Biochemist: The nanobody covers a patch of strands and loops on a Flavobacterium DUF7683 domain-containing protein, where acidic side chains flank hydrophobic and aromatic ones.

The target is MPYKRNNIVKIVTYIQESEYSNDLINREINCSHIPITILRTIFNNVGDDYEMFLPYEINLEKSITLNSFMNPPIMFDFSKYEYALQRYGDYEAI

The starting nanobody, numbered sequentially rather than by an antibody scheme, is QVQLVESGGGLVQAGGSLRLSCAASGIIGRIRFMGWYRQAPGKERELVAGINVRRDYTYYADSVKGRFTISRDNAKNTVYLQMNSLKPEDTAVYYCAAIRRSPESSRYWGQGTQVTVSS

Predicted starting complex, target first:
Amino acid sequence: MPYKRNNIVKIVTYIQESEYSNDLINREINCSHIPITILRTIFNNVGDDYEMFLPYEINLEKSITLNSFMNPPIMFDFSKYEYALQRYGDYEAI
Amino acid sequence: QVQLVESGGGLVQAGGSLRLSCAASGIIGRIRFMGWYRQAPGKERELVAGINVRRDYTYYADSVKGRFTISRDNAKNTVYLQMNSLKPEDTAVYYCAAIRRSPESSRYWGQGTQVTVSS
């Protein structure tokens, strides 16, 4: 796992919901329970980005598959928002 | 459209330092990743260091950890790669990359800057 910053305790995965007209994030939905091996299958063309550090766009097909792992399901609204899968290092809260 | 302009490459002795710069312009409001790739002769281009611009999470390849540092300036349209303790194995063309939405549809490249580390 690539790591550089201070005491990163875990990698977290979010679905970022953002507005089409600007770059503002409306919300982030935690989906860190989904293993990276499953994420690589869903996005199936990550190339050499084995840790999925890069942002990945979520289309309708992927949203349905991702929702099968969510409880409660995410209410996607593609008429208003675009969505991306993003993974980060998260620091230990002190 | 995003345009990336790299600078700061050159010839340096082993153990030396270089600082690369990459300035982004154009439609930059949706950039979600900026980073540095490198390509040595006969090898594939590899991600060396990157920064996720919304959370400022940084990534480093194992071969450069502890020696290279990626950073962004206050304008957030420029990224830097501080390269310390350079080795001959670091010799490559270094490319800045930016991703607006997704690697498949919105990855942009600079023209590259040569880094040569002599022994």

Structural biologist: Nothing here is measured: the structures and all effects on binding are a model's predictions. Each step modifies the best design so far and is compared with it.

Biochemist: We begin with the binder's Arg32→Gln, Arg55→Leu and Pro103→Tyr. What do they replace?

Structural biologist: Arg32, in CDR1, pairs with target Glu82 and touches Pro55. Arg55, in CDR2, pairs with target Glu28 and touches Tyr88, while CDR3's Pro103 rests on target Leu54 and Tyr56. Predicted affinity decreases sharply. No reliable pose emerges, perhaps because both salt bridges disappear.

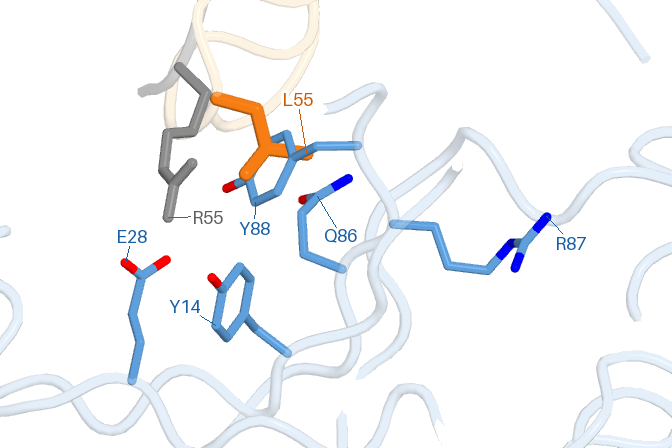
Arg55→Leu overlaid on the earlier pose near target Glu28 and Tyr88, with the old side chain gray, the new orange and target residues blue. These views use one predicted model apiece and draw its polar contacts as dashes; the discussion ignores those that don't recur across predictions.

Biochemist: What about Asn52→Leu with Arg101→Lys?

Structural biologist: Asn52, in CDR2, hydrogen-bonds to target Gln86, and Arg101, in CDR3, forms a salt bridge with target Glu57. The variant is expected to be a weaker binder. Its placement is uncertain, but lysine keeps the charge, whereas leucine's side chain cannot hydrogen-bond.

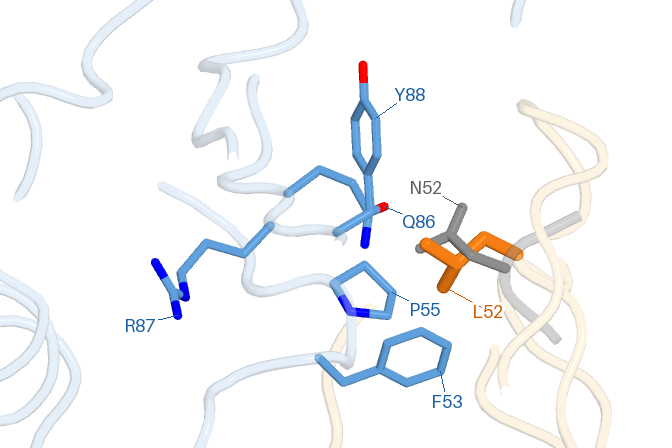
Asn52→Leu beside target Phe53, Gln86 and Tyr88.

Biochemist: And Arg32→Val with Thr58→Tyr?

Structural biologist: Arg32 meets target Glu82 and Pro55; Thr58, in CDR2, has no lasting contact. This is a large predicted loss, with no dependable pose. Valine cannot pair with an acid, a plausible cause, though tyrosine may contribute.

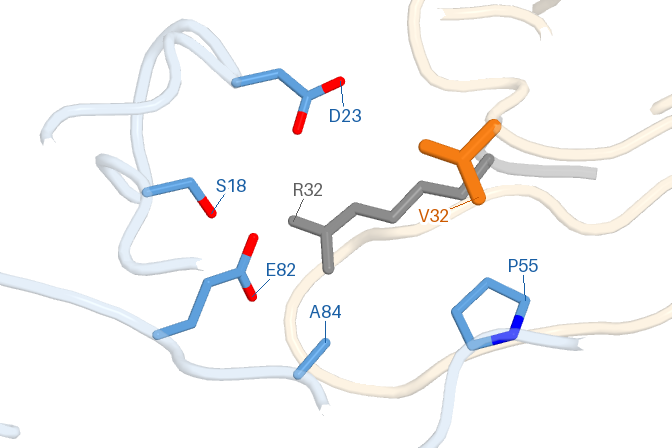
Arg32→Val near target Pro55 and Glu82.

Biochemist: What does Asn52→Leu do alone?

Structural biologist: It replaces the amide bonded to target Gln86, and the calculation strongly disfavors it. The pose is unresolved, but a purely nonpolar side chain probably suits that polar neighbor poorly. Why the earlier pairing with Lys101 fares less badly is unclear.

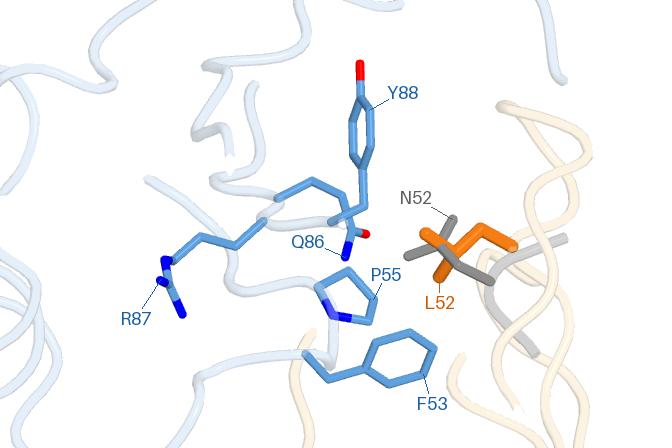
Asn52→Leu with target Pro55, Gln86 and Arg87.

Biochemist: Next come Arg32→Leu, Arg54→Leu and Tyr57→Trp.

Structural biologist: Arg32 pairs with target Glu82. In CDR2, Arg54 engages both the charge and backbone of target Asp23 and touches Ile25, while Tyr57 lies against target Phe53, Tyr88 and Gly89. The combination is predicted to diminish binding greatly. With no trustworthy pose, lost charges and the bulkier ring both remain suspects.

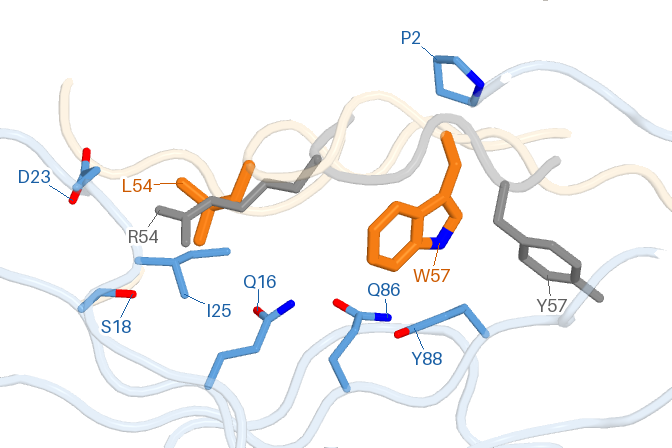
Tyr57→Trp and Arg54→Leu near target Asp23, Ile25 and Tyr88.

Biochemist: How does Arg55→Glu fare?

Structural biologist: Arg55 pairs with target Glu28 and leans on Tyr88. Predicted affinity decreases. The model cannot place this variant reliably, but an acid facing Glu28 would presumably turn attraction into repulsion.

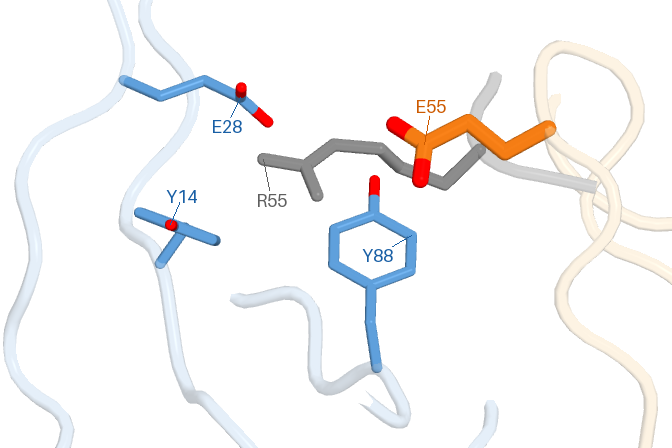
Arg55→Glu overlaid on the earlier pose beside target Tyr14, Glu28 and Tyr88.

Biochemist: Suppose we combine Phe33→Leu, Arg55→Leu and Ile99→Leu.

Structural biologist: Phe33 in CDR1 and Ile99 in CDR3 both cover target Leu54 and Pro55, and Arg55 meets Glu28. A much weaker binder is expected, and no clear pose forms. Losing the salt bridge may matter, as may reshaping the hydrophobic contact.

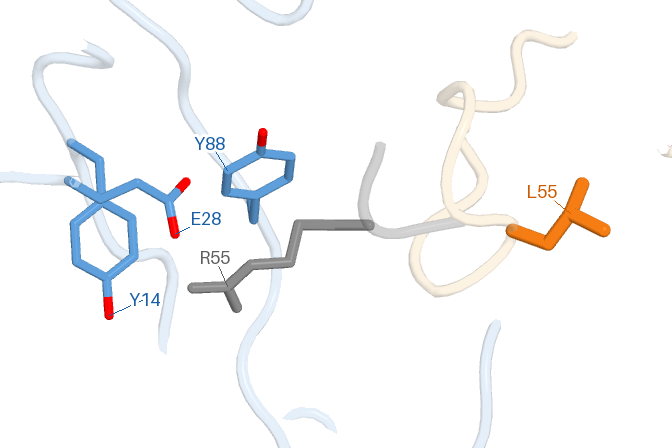
Arg55→Leu overlaid on the earlier pose near target Glu28 and Tyr88.

Biochemist: What of Gly29→Asp with Phe33→Leu?

Structural biologist: Gly29, in CDR1, only grazes target Asp23, while Phe33 sits on Leu54 and Pro55. The pair is heavily disfavored by the calculation, leaving the pose undetermined. An added acid near Asp23 could repel it, but leucine's share cannot be separated.

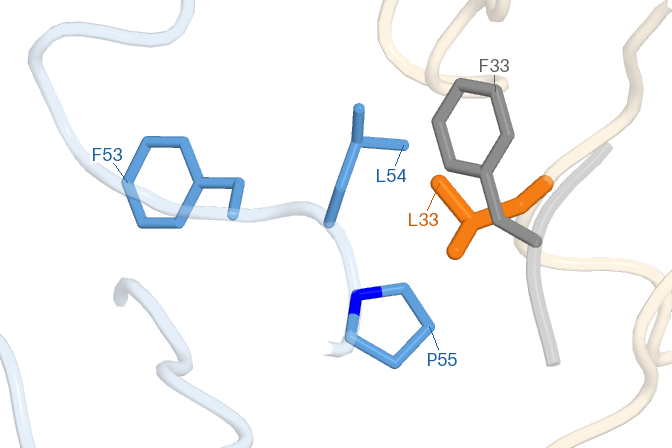
Phe33→Leu beside target Phe53, Leu54 and Pro55.

Biochemist: Now Thr58→Phe, Glu104→Met and Arg107→Lys.

Structural biologist: Thr58 has no stable partner, and CDR3's Glu104 and Arg107 just brush target Asn45 and Leu54, respectively. The result is a predicted loss. Met104 settles against Asn45, Phe58 and Lys107 hold no contact, and binder Arg30 gains a hydrogen bond to target Asp23's backbone. These contacts don't explain the decline, and the starting design remains the best design so far.

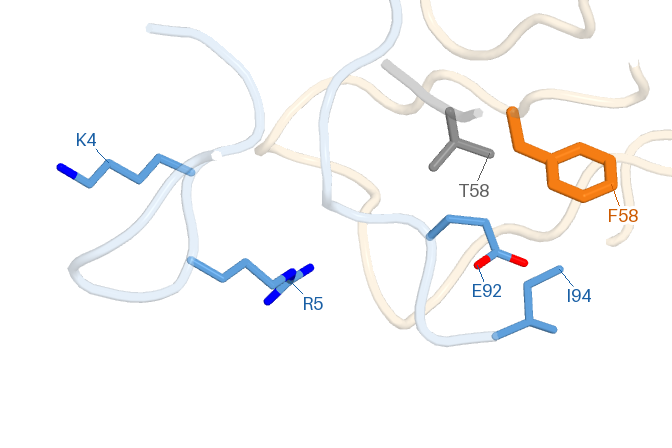
Thr58→Phe with target Lys4, Arg5, Glu92 and Ile94.

Biochemist: What happens with Phe33→Val, Arg101→Phe and Ser102→Ala?

Structural biologist: Phe33 covers target Leu54 and Pro55. Arg101 and Ser102 both touch target Glu57, the arginine through a salt bridge. Predicted affinity increases greatly, and all three substitutions carry forward.

The pose shifts. Val33 keeps Pro55, and Phe101 spreads across target Pro55, Tyr56, Glu57, Glu82 and Ala84. Ala102 nestles against Leu54 and Tyr56, its backbone hydrogen-bonding to that of Pro55. Binder Arg32 gains a hydrogen bond to target Gln16, while the Asn52 bond to Gln86 and the Arg54 salt bridge to Asp23 go. Broader packing and backbone pairing plausibly outweigh the lost polar contacts, though no single substitution can take the credit.

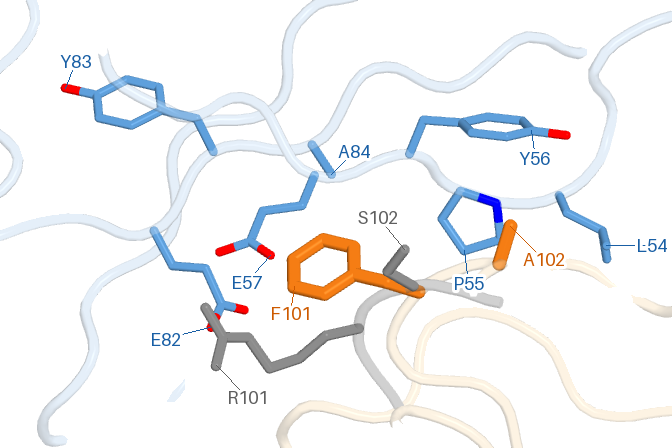
Arg101→Phe and Ser102→Ala against target Leu54, Pro55, Tyr56, Glu57, Glu82 and Ala84.

Biochemist: And Pro103→Ser on that design?

Structural biologist: In the shifted pose, Pro103 has no persistent target contact. The substitution is favored by the calculation and is kept. Serine has no steady partner either, so contacts offer no explanation; releasing proline's backbone constraint might help CDR3 settle.

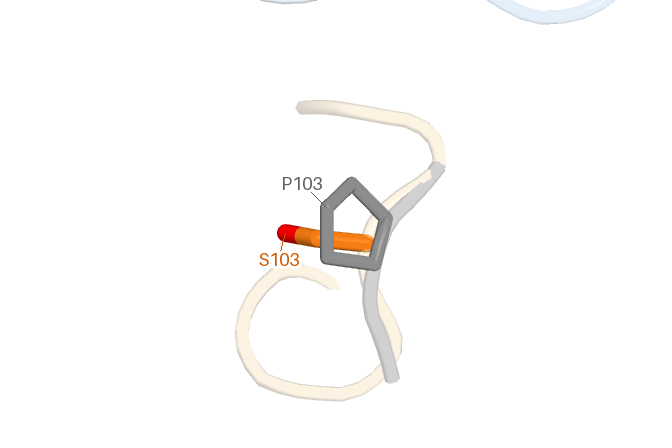
Pro103→Ser, with no target residue close enough to draw.

Biochemist: Take Arg32→Ser with Tyr59→Thr.

Structural biologist: Arg32 now pairs with target Glu82, hydrogen-bonds to Gln16 and touches Pro55 and Ala84. CDR2's Tyr59 rests on target Phe53. Together they are predicted to diminish binding. Thr59 still meets Phe53, but Ser32 only skims Pro55 and Gln86, and binder Arg54 loses hydrogen bonds to target Gln16 and Ser18. Serine probably lacks the reach and charge this site favors.

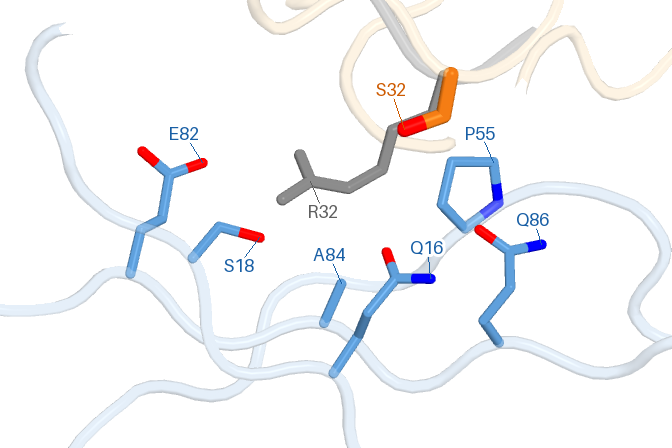
Arg32→Ser near target Gln16, Pro55, Glu82 and Gln86.

Biochemist: What about Gly50→Glu?

Structural biologist: Gly50, at the start of CDR2, lightly touches target Phe53. The predicted loss is large. Glu50 makes only glancing contact with target Leu54, and binder Val33 loses its packing on Phe53. A charged side chain likely crowds this hydrophobic spot without finding a partner.

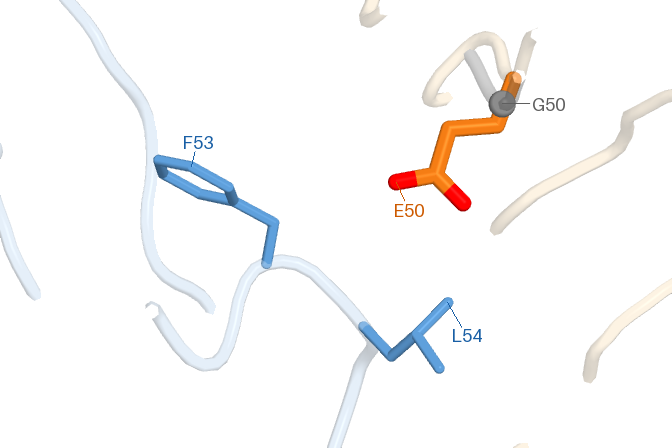
Gly50→Glu beside target Phe53 and Leu54.

Biochemist: Then Arg55→Asp, Tyr57→Glu and Phe101→Arg?

Structural biologist: Arg55 pairs with target Glu28; Tyr57 contacts target Phe53, Tyr88, Gly89 and Tyr91; Phe101 covers target Tyr56, Glu57, Glu82 and Ala84. This is expected to be a far weaker binder. Asp55 keeps Tyr88 but loses the salt bridge, and the binder's new Glu57 holds only Gly89, hydrogen-bonding to its backbone. Arg101 pairs with Glu82, while binder Arg32 switches to Asp23. Binder Glu46 also approaches the like-charged target Asp48. Lost aromatic packing and poorer charge matching probably both contribute.

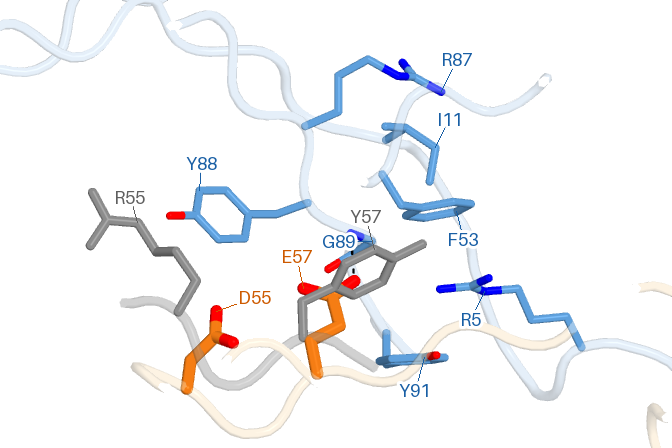
Tyr57→Glu and Arg55→Asp near target Phe53, Tyr88, Gly89 and Tyr91.

Biochemist: How do Arg32→Asn and Phe101→Leu compare?

Structural biologist: Both old residues touch target Glu82 and Ala84, with Arg32 also bonding to Gln16 and Phe101 reaching Tyr56. Predicted affinity decreases. Asn32 touches target Pro55 and hydrogen-bonds to Gln86, and Leu101 contacts Pro55 and Glu57. Neither reaches Glu82 or Ala84, which suggests the smaller side chains leave that area underfilled.

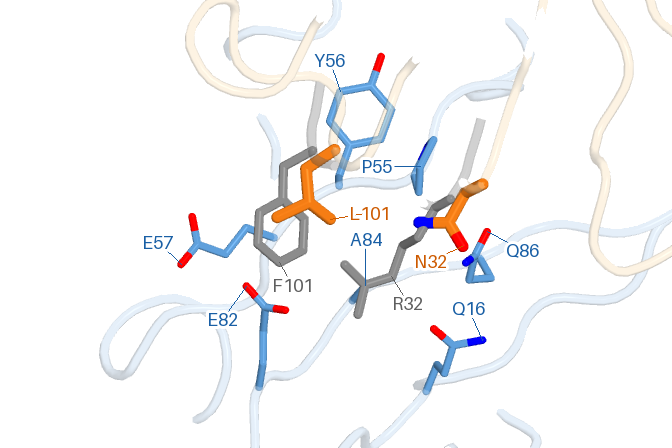
Phe101→Leu and Arg32→Asn around target Pro55, Glu57, Glu82, Ala84 and Gln86.

Biochemist: And Ile28→Lys with Asn52→His?

Structural biologist: Ile28, in CDR1, has no regular contact, and Asn52 now only brushes target Phe53 and Gln86. The pair is predicted to boost binding, and both are kept. Lys28 finds no steady partner. His52 hydrogen-bonds to target Gln86 and the Phe53 backbone, and packs against Phe53 and Tyr88. Binder Arg54 trades its bonds to target Gln16 and Ser18 for a salt bridge with Glu28. Histidine seems to supply packing along with the polarity leucine lacks, although its effect is not isolated.

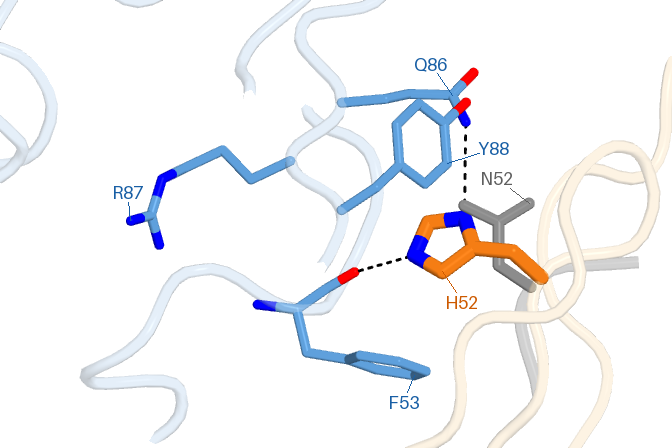
Asn52→His among target Phe53, Gln86, Arg87 and Tyr88.

Biochemist: Which design comes out best overall?

Structural biologist: That one, carrying Ile28→Lys, Phe33→Val, Asn52→His, Arg101→Phe, Ser102→Ala and Pro103→Ser. It is expected to be a much stronger binder than the start, and its interface is confidently modelled.

Its sequence is QVQLVESGGGLVQAGGSLRLSCAASGIKGRIRVMGWYRQAPGKERELVAGIHVRRDYTYYADSVKGRFTISRDNAKNTVYLQMNSLKPEDTAVYYCAAIRFASESSRYWGQGTQVTVSS

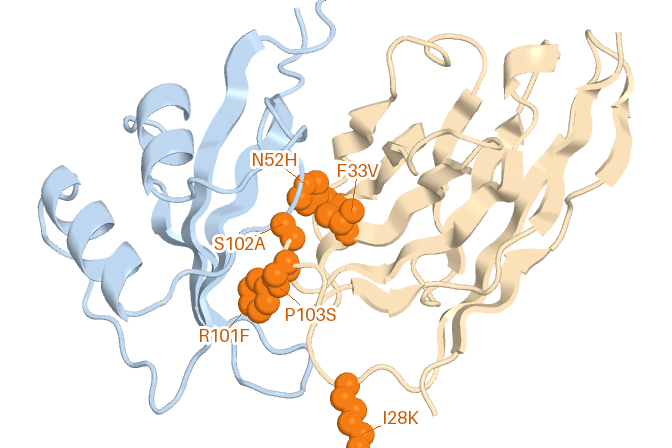
The final complex, with the target pale blue, the binder pale orange and the substituted side chains as orange spheres.

Biochemist: So what does this target want from a binder?

Structural biologist: The predictions favor long, positive side chains facing its acids: binder Arg32 and Arg100 at target Glu82, and Arg54 and Arg55 at Glu28. Every replacement of Arg32 comes with a predicted loss, though always alongside other substitutions.

Between those acids, they favor close packing. Binder Val33 and Ile99 cover target Pro55, Tyr57 and Tyr59 meet Phe53, and position 52 suits a ring that can also hydrogen-bond. In CDR3, the favored combination is an aromatic at 101, a small residue at 102 whose backbone pairs with Pro55, and serine rather than proline at 103.

They disfavor an acid at binder position 55, glutamate in place of Gly50, and leucine at 52. Shortening Arg32 or removing the rings at 57 and 101 also looks costly, on less direct evidence.